# Variants of a minibinder against an integron-associated effector binding protein

The target is an integron-associated effector binding protein domain-containing protein from Bacillales.

Target sequence: MKVREESLILQNVITVEEIIQHEEWFKPVLGLQRNLVNEDIYYTSPVVFKIEEIDNEPNFGKYTYYIGLNTPVELAEDAGFEQQDVVQIGPAIWVRCAEIDELDEAYELLENYAKERGWELEPAFYHVTFDLFDDVIMDVYAVVKGADIESWS

Starting binder sequence: MKLKVGDEVFDVLTQEDFDKFVKKVFGLEPDEDVRIMFNAFEKDGKYFVILFAYKNGRIKGFAEVEVENEKDAEIVIKKLR

Computed backbone of the complex, before any changes:
Amino acid sequence: MKVREESLILQNVITVEEIIQHEEWFKPVLGLQRNLVNEDIYYTSPVVFKIEEIDNEPNFGKYTYYIGLNTPVELAEDAGFEQQDVVQIGPAIWVRCAEIDELDEAYELLENYAKERGWELEPAFYHVTFDLFDDVIMDVYAVVKGADIESWS
Amino acid sequence: MKLKVGDEVFDVLTQEDFDKFVKKVFGLEPDEDVRIMFNAFEKDGKYFVILFAYKNGRIKGFAEVEVENEKDAEIVIKKLR
Repeated sequence: MKVREESLILQNVITVEEIIQHEEWFKPVLGLQRNLVNEDIYYTSPVVFKIEEIDNEPNFGKYTYYIGLNTPVELAEDAGFEQQDVVQIGPAIWVRCAEIDELDEAYELLENYAKERGWELEPAFYHVTFDLFDDVIMDVYAVVKGADIESWS
Repeated sequence: MKLKVGDEVFDVLTQEDFDKFVKKVFGLEPDEDVRIMFNAFEKDGKYFVILFAYKNGRIKGFAEVEVENEKDAEIVIKKLR
């Protein structure tokens, strides 16, 4: 795995927050993919998610899912979805995991890369998911605290 | 392998072939700040890879690419940039 320095900027983003068990991270991904395809509206990104810890709930996390679209869409207010014009994941460092069992190694690599440079990382990692039929590949992004995104682009 | 975009078919065997494909389809030169993101899917017995072309972390283009089989989709996603 090789660490890269690059931000990810998503546009016309649908966002979903759910409290779920860690082992069930894939379920909201499938739901999003089912609900958003027609002739005029399509994805401009894979599904991205981040995980935030919940106090005293080690088996659960607060998962936030993001997907970029080609255009703003109209959402039902009671659907639990939010819409943002832009989601900025950056300034960031990232690494590709060929398999989910590489995630712990990826987190450690990103933390060590930042430590060697005197950078602090934001506590939550973003996971860009690439579907390959029965497999999944992930790019793991870590956001560098206090850095200006303009200096990285 | 053969990558089909619309009516146009590309022969892609190497990373250099894929770079030429990306340049032809998206107008992007091979560069460290160019990223191809992807999802594979099957529809009506055919196999596709959606490509999302990013430059400097921003979306620049989108293409639906037909491939001949699941193995070719895996090569695009895992072996080529």

All structures and binding effects described here are computed predictions, not measurements.

1. The first round combines p.Ala40Thr and p.Arg58Tyr. Binder Ala40, in strand 3, shares a backbone hydrogen bond with target Asp131 and touches Leu132 and Phe133; binder Arg58, in strand 5, rests on target Ile9. Carrying both mutations, the binder is predicted to bind like the starting design, which remains the parent sequence, the best so far. Both residues keep their contacts, and Thr40 adds hydrogen bonds to the target backbone, perhaps offset by contacts lost elsewhere with target Glu6 and Leu132.

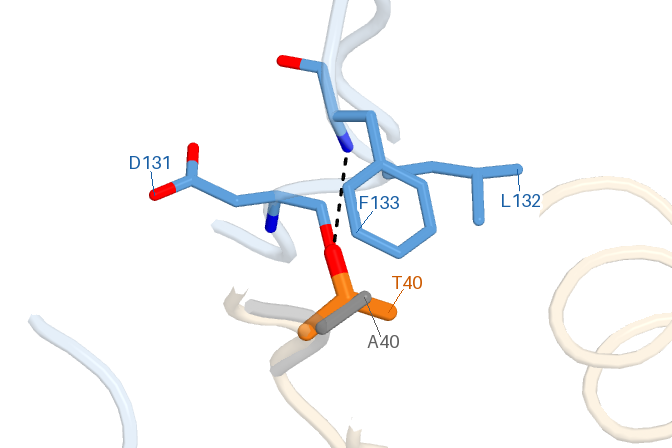
Mutation p.Ala40Thr, with the old side chain gray, the new one orange, and target Asp131, Leu132 and Phe133 blue. Dashes in these pictures mark polar contacts in a single prediction; the description keeps to bonds found in a majority of the models.

2. Mutation p.Phe52His replaces a strand 4 ring lying across target Tyr43, Thr44, Ser45 and Pro46. Predicted affinity is maintained, and the parent stays. Histidine covers only Thr44 and Ser45 but hydrogen-bonds to the Tyr43 backbone, which may compensate.

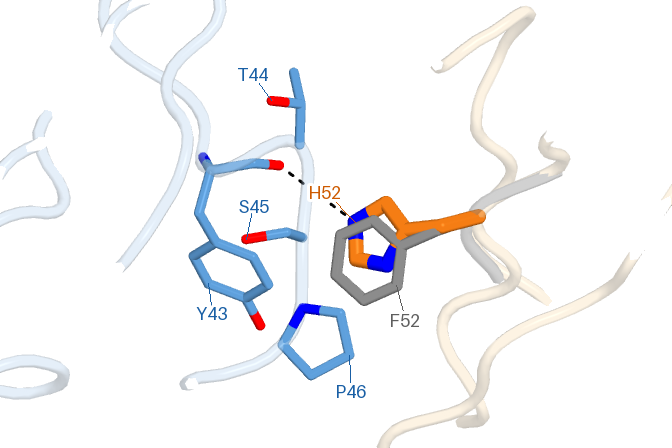
Mutation p.Phe52His beside target Tyr43 to Pro46.

3. Mutation p.Ile59Phe alters a strand 5 residue that only grazes target Gln11 and Thr44. Modelled binding after the change is stronger, and this variant becomes the parent sequence. Phe59 settles against target Tyr42 and Thr44, while binder Tyr54 gains packing with target Leu10 and Thr44. The larger ring probably fills space that isoleucine leaves open.

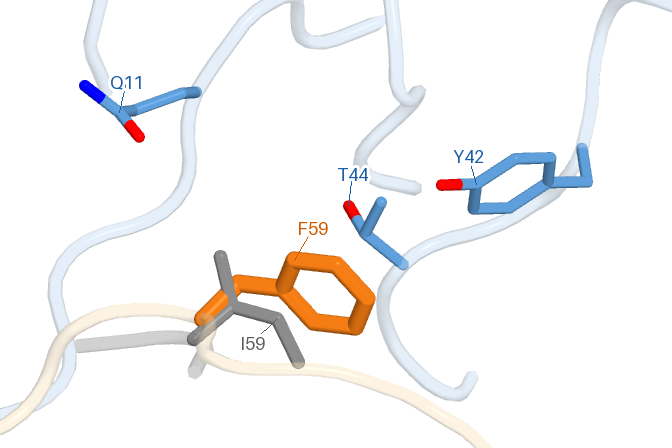
Mutation p.Ile59Phe beside target Gln11, Tyr42 and Thr44.

4. Mutation p.Glu42His changes a strand 3 residue at the fringe of target Phe133. The predicted consequence is preserved binding, and the parent stays. Histidine makes equally marginal contact.

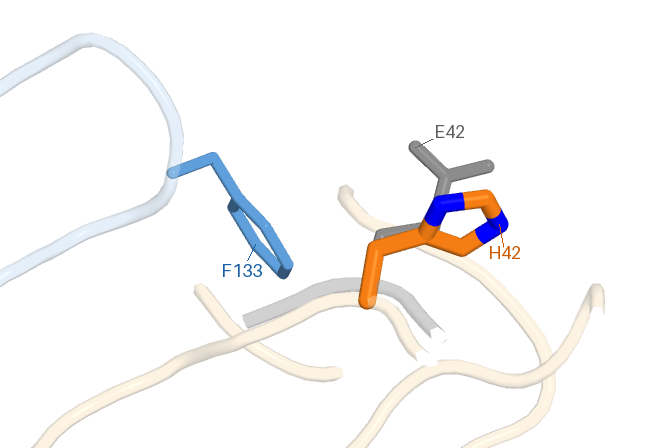
Mutation p.Glu42His near target Phe133.

5. Mutation p.Glu42Trp puts a much larger side chain at the same site near target Phe133. The binder is expected to hold on about as tightly as the parent, which is retained. Even tryptophan scarcely reaches Phe133, suggesting that size offers little here.

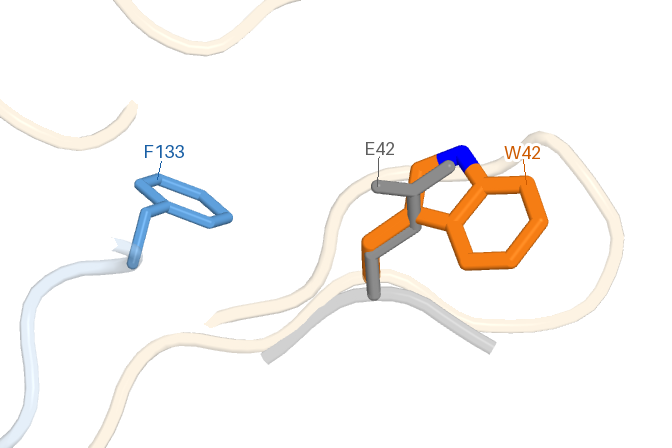
Mutation p.Glu42Trp near target Phe133.

6. Mutation p.Phe52Asn removes the ring covering the target loop from Tyr43 to Pro46. Carrying it, the binder is predicted to bind like the parent, which stays. Asparagine touches target Thr44 and, like histidine, bonds to the Tyr43 backbone, apparently trading packing for a polar contact.

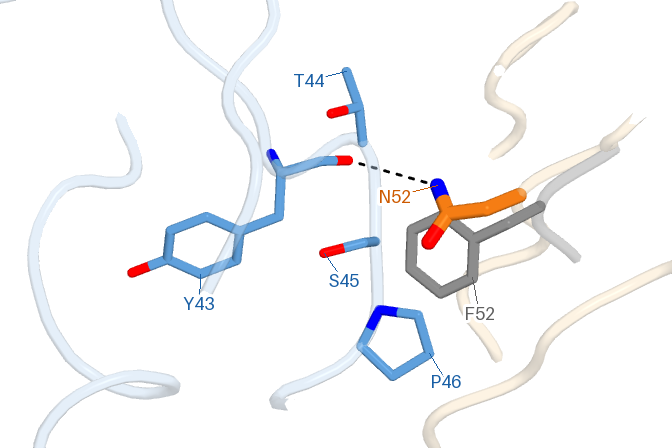
Mutation p.Phe52Asn beside target Tyr43 to Pro46.

7. This round pairs p.Phe38Trp with p.Tyr54Ser. Binder Phe38, in strand 3, contacts target Phe130; binder Tyr54, in strand 4, lies against target Leu8, Leu10 and Thr44 and hydrogen-bonds to the Thr44 backbone. Computed affinity decreases sharply relative to the parent, and the pair is dropped. Trp38 keeps target Phe130 and adds Leu132, whereas Ser54 has no lasting target contact. Losing the tyrosine is a plausible cause, although the two effects are not separated.

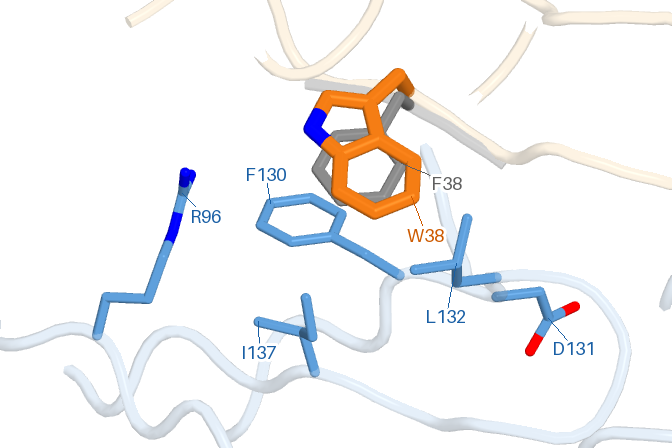
Mutation p.Phe38Trp among target Arg96, Phe130, Leu132 and Ile137.

8. Mutations p.Arg35Phe and p.Ala40Arg both fall in strand 3. Binder Arg35 touches target Trp94, forms a salt bridge with Asp139 and hydrogen-bonds to Tyr141, close to the like charge of Arg96; binder Ala40 pairs with the target backbone at Asp131. Predicted binding is far weaker, and neither mutation is kept. Phe35 meets target Trp94 and Arg96 but loses the polar bonds. Arg40 gains salt bridges to target Asp131 and Asp134 while giving up the backbone pairing. Either loss could contribute.

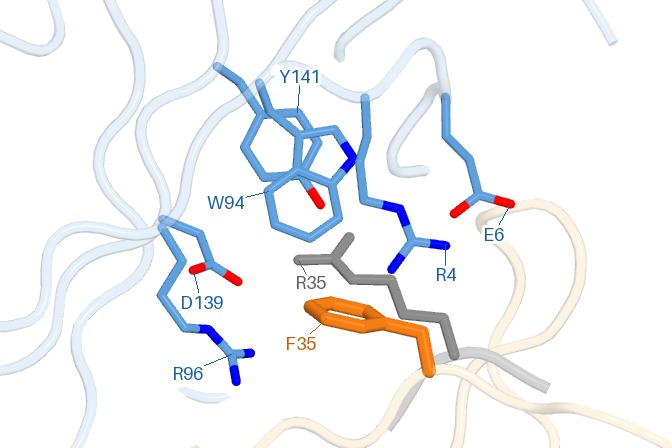
Mutation p.Arg35Phe among target Trp94, Arg96, Asp139 and Tyr141.

9. Mutation p.Phe38His changes the ring resting on target Phe130. The modelled consequence is weakened binding, so the parent stays. Histidine still touches Phe130, but a smaller, more polar ring probably suits this hydrophobic surface less well.

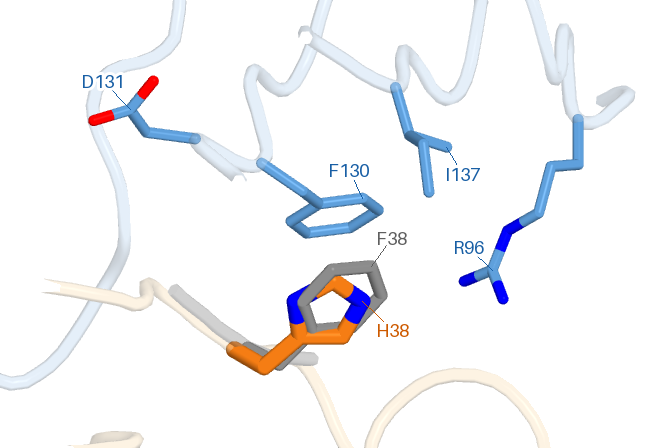
Mutation p.Phe38His among target Arg96, Phe130, Asp131 and Ile137.

10. Mutation p.Tyr54Val replaces the side chain spanning target Leu8, Leu10 and Thr44. The binder is predicted to hold on more loosely than the parent, and valine is discarded. It only brushes Leu8 and lacks the hydrogen bond, while binder Phe59 shifts from target Tyr42 and Thr44 to Leu8. Tyrosine therefore seems to support its neighbour as well as make its own contacts.

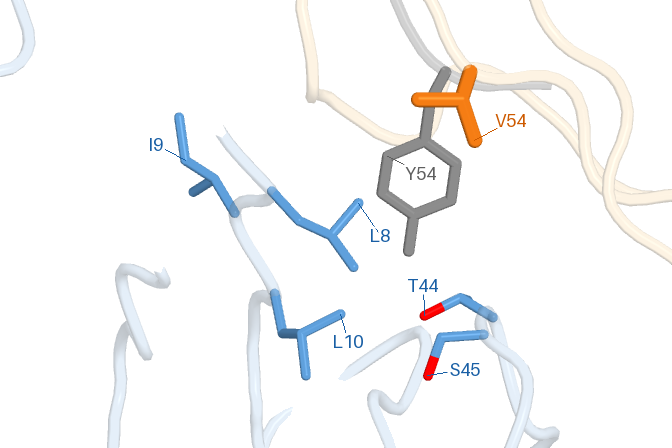
Mutation p.Tyr54Val beside target Leu8, Leu10 and Thr44.

11. Mutations p.Phe52Leu and p.Tyr54Asn replace two strand 4 rings that together cover target Leu8, Leu10 and Tyr43 to Pro46. Carrying both, the binder is expected to bind far worse than the parent, which stays. Leu52 retains target Thr44 to Pro46, but Asn54 hardly reaches target Glu6 and Leu8. This fits a need for Tyr54, though leucine may add to the loss.

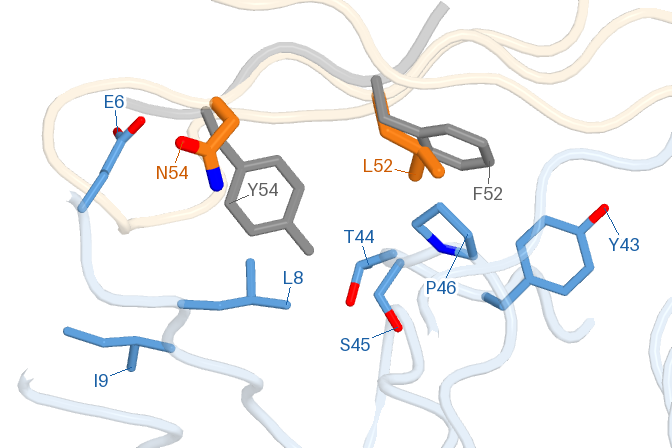
Mutations p.Phe52Leu and p.Tyr54Asn beside target Glu6, Leu8 and Tyr43 to Pro46.

12. Mutation p.Arg35Phe now comes alone, replacing the partner of target Trp94, Asp139 and Tyr141. Predicted affinity is maintained, and the parent stays. Phe35 makes only glancing contacts, while the backbone of binder Ile36 gains a hydrogen bond to target Arg96. The salt bridge appears dispensable, which points to p.Ala40Arg, alone or through the combination, as the liability in round 8.

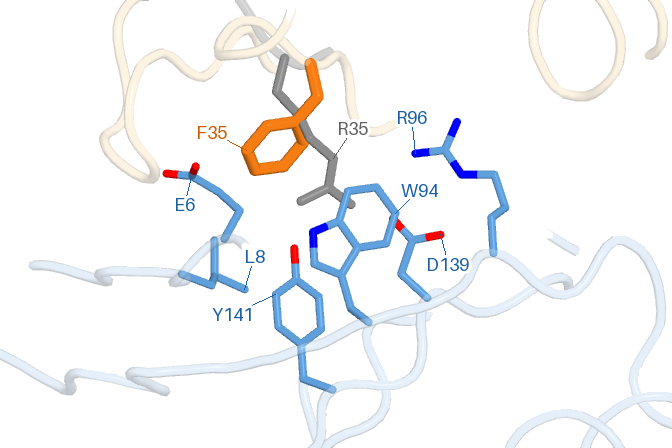
Mutation p.Arg35Phe among target Glu6, Leu8, Trp94, Arg96, Asp139 and Tyr141.

13. Mutation p.Phe62Tyr adds a hydroxyl to a strand 5 ring touching target Tyr42. Computed binding is about the same, and the parent is retained. The ring contact persists, and the hydroxyl seems to find no target partner.

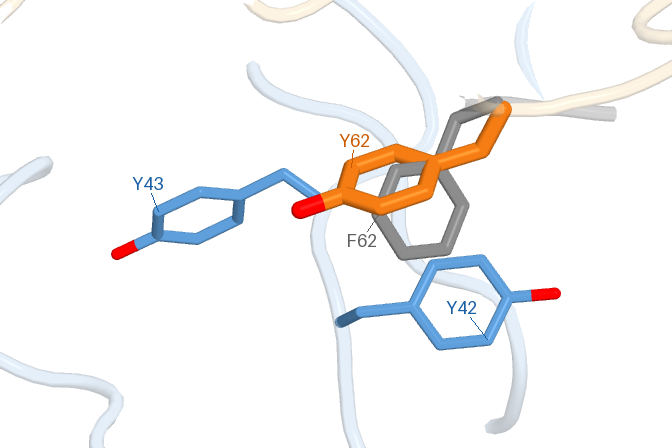
Mutation p.Phe62Tyr beside target Tyr42 and Tyr43.

14. Mutation p.Ala40Phe enlarges the residue lying against target Asp131, Leu132 and Phe133. The predicted consequence is weakened binding, so alanine stays. Phe40 keeps only Phe133, and binder Tyr47 loses its contact with that target ring. As with arginine, the backbone hydrogen bond disappears, suggesting that bulk here holds the two chains apart.

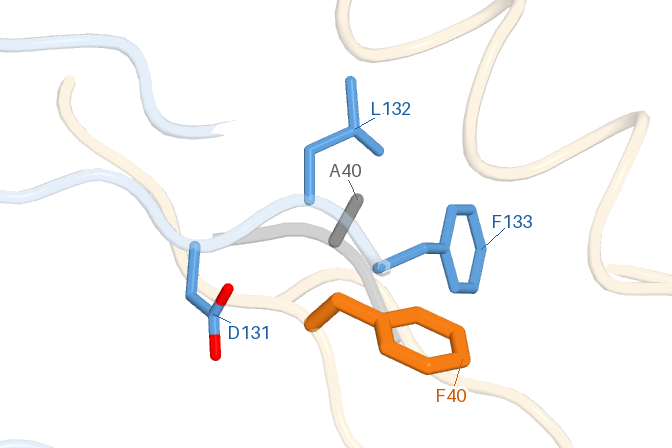
Mutation p.Ala40Phe beside target Asp131, Leu132 and Phe133.

15. Mutation p.Arg35Met removes the charge from the residue contacting target Trp94, Asp139 and Tyr141. The modelled binder holds on about as tightly as the parent, which stays. Methionine retains only Trp94. Relief from repulsion by target Arg96, which again bonds to the backbone of binder Ile36, may balance the lost polar contacts.

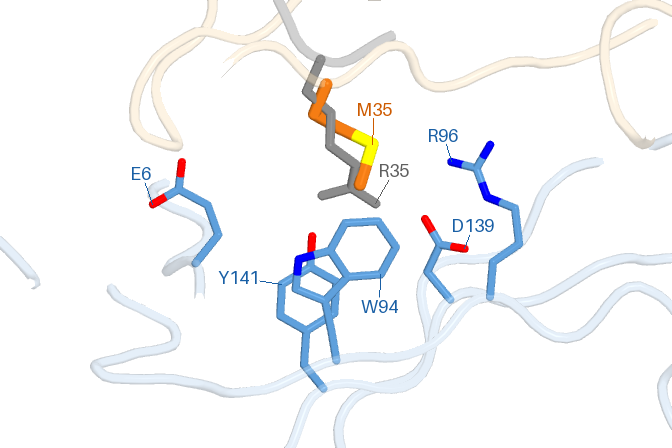
Mutation p.Arg35Met among target Trp94, Arg96, Asp139 and Tyr141.

16. Mutation p.Glu42Lys reverses the charge of the residue skirting target Phe133. Carrying it, the binder is predicted to bind like the parent, which is kept. Lysine is just as peripheral, consistent with a position that contributes little.

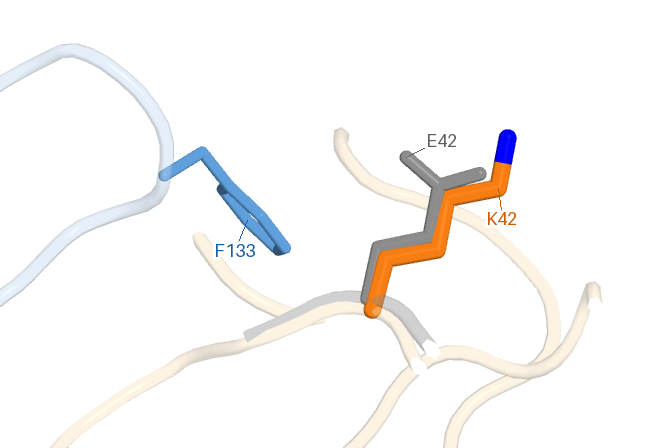
Mutation p.Glu42Lys near target Phe133.

17. Mutations p.Glu70Tyr and p.Ile77Glu lie in binder helix 2, where Glu70 rests on target Phe133 and Ile77 lightly brushes target Leu132 and Ile137. Computed affinity is maintained, and neither is adopted. Tyr70 keeps the Phe133 contact, and Glu77 sits more closely against both aliphatic residues. The cost of placing a charge there may cancel the added packing.

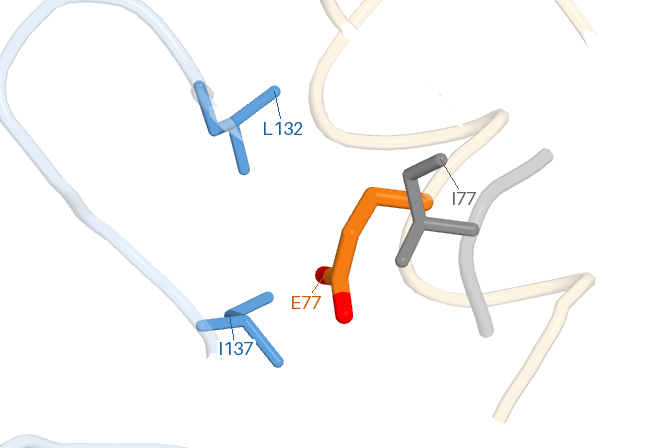
Mutation p.Ile77Glu beside target Leu132 and Ile137.

18. Mutation p.Glu70Arg reverses the charge of the helix residue touching target Phe133. Predicted binding is stronger, and the variant becomes the parent sequence. Arg70 keeps that contact and forms a salt bridge with target Asp134, while binder Arg81 gains one with target Asp135. A positive charge probably complements this acidic loop as neither glutamate nor tyrosine can.

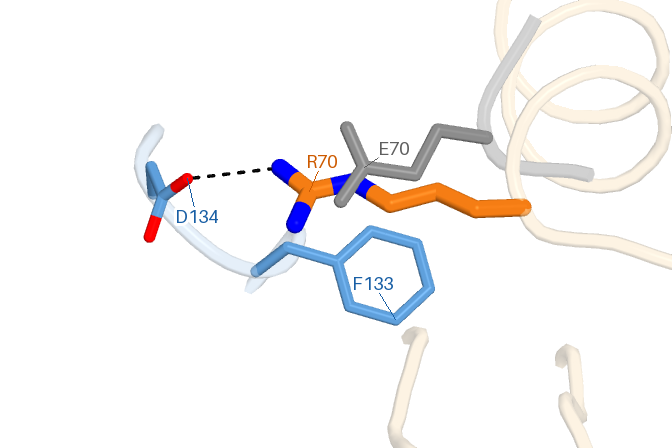
Mutation p.Glu70Arg beside target Phe133 and Asp134.

19. This round combines p.Arg35Lys and p.Arg58Tyr. Binder Arg35 engages target Trp94, Asp139 and Tyr141, and binder Arg58 lies on target Ile9. The predicted consequence is strengthened binding, and both mutations are carried forward. Lys35 and Tyr58 keep the same partners, and binder Met37 gains target Val128. These contacts do not clearly explain the gain, and neither mutation can be credited alone.

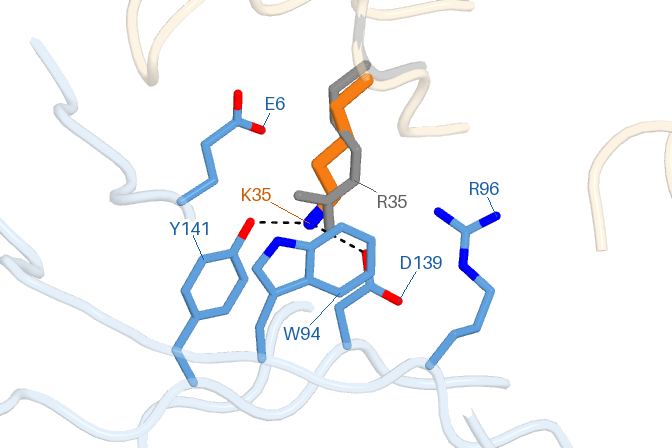
Mutation p.Arg35Lys among target Trp94, Arg96, Asp139 and Tyr141.

The highest-ranked variant carries p.Arg35Lys, p.Arg58Tyr, p.Ile59Phe and p.Glu70Arg. It is predicted to bind far better than the starting design, and its interface is modelled with confidence.

Final binder sequence: MKLKVGDEVFDVLTQEDFDKFVKKVFGLEPDEDVKIMFNAFEKDGKYFVILFAYKNGYFKGFAEVEVENRKDAEIVIKKLR

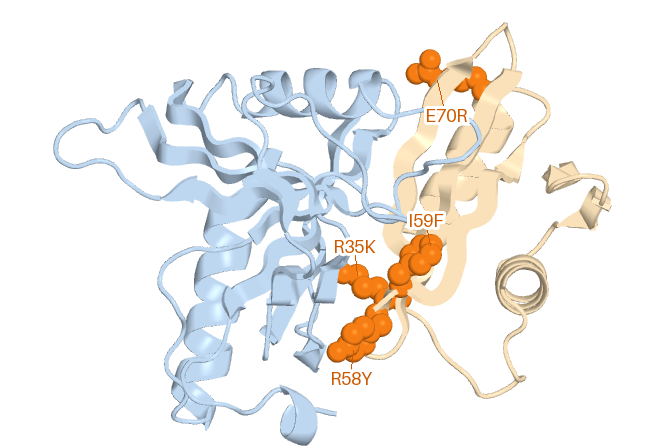
The final complex, with the target pale blue, the binder pale orange, and side chains that differ from the start as orange spheres.

The predictions favor a binder whose strand 3 pairs with the target backbone at Asp131. This calls for a small residue at binder position 40, alanine or threonine, with Phe38 nearby against target Phe130. They also favor aromatic rings at binder positions 54 and 59: tyrosine to span target Leu8, Leu10 and Thr44, and phenylalanine to reach target Tyr42 and Thr44. Arginine at binder position 70 suits target Asp134, and binder Lys35 and Tyr58 are favored as a pair.

Other binder positions allow more freedom in the models. Position 35 tolerates losing its charge, position 52 accepts polar residues that bond to the target backbone, position 62 takes phenylalanine or tyrosine, and position 42 is indifferent to every replacement tried. The changes to avoid, by these predictions, are bulk at position 40, a polar ring such as histidine at position 38, and a short side chain in place of Tyr54.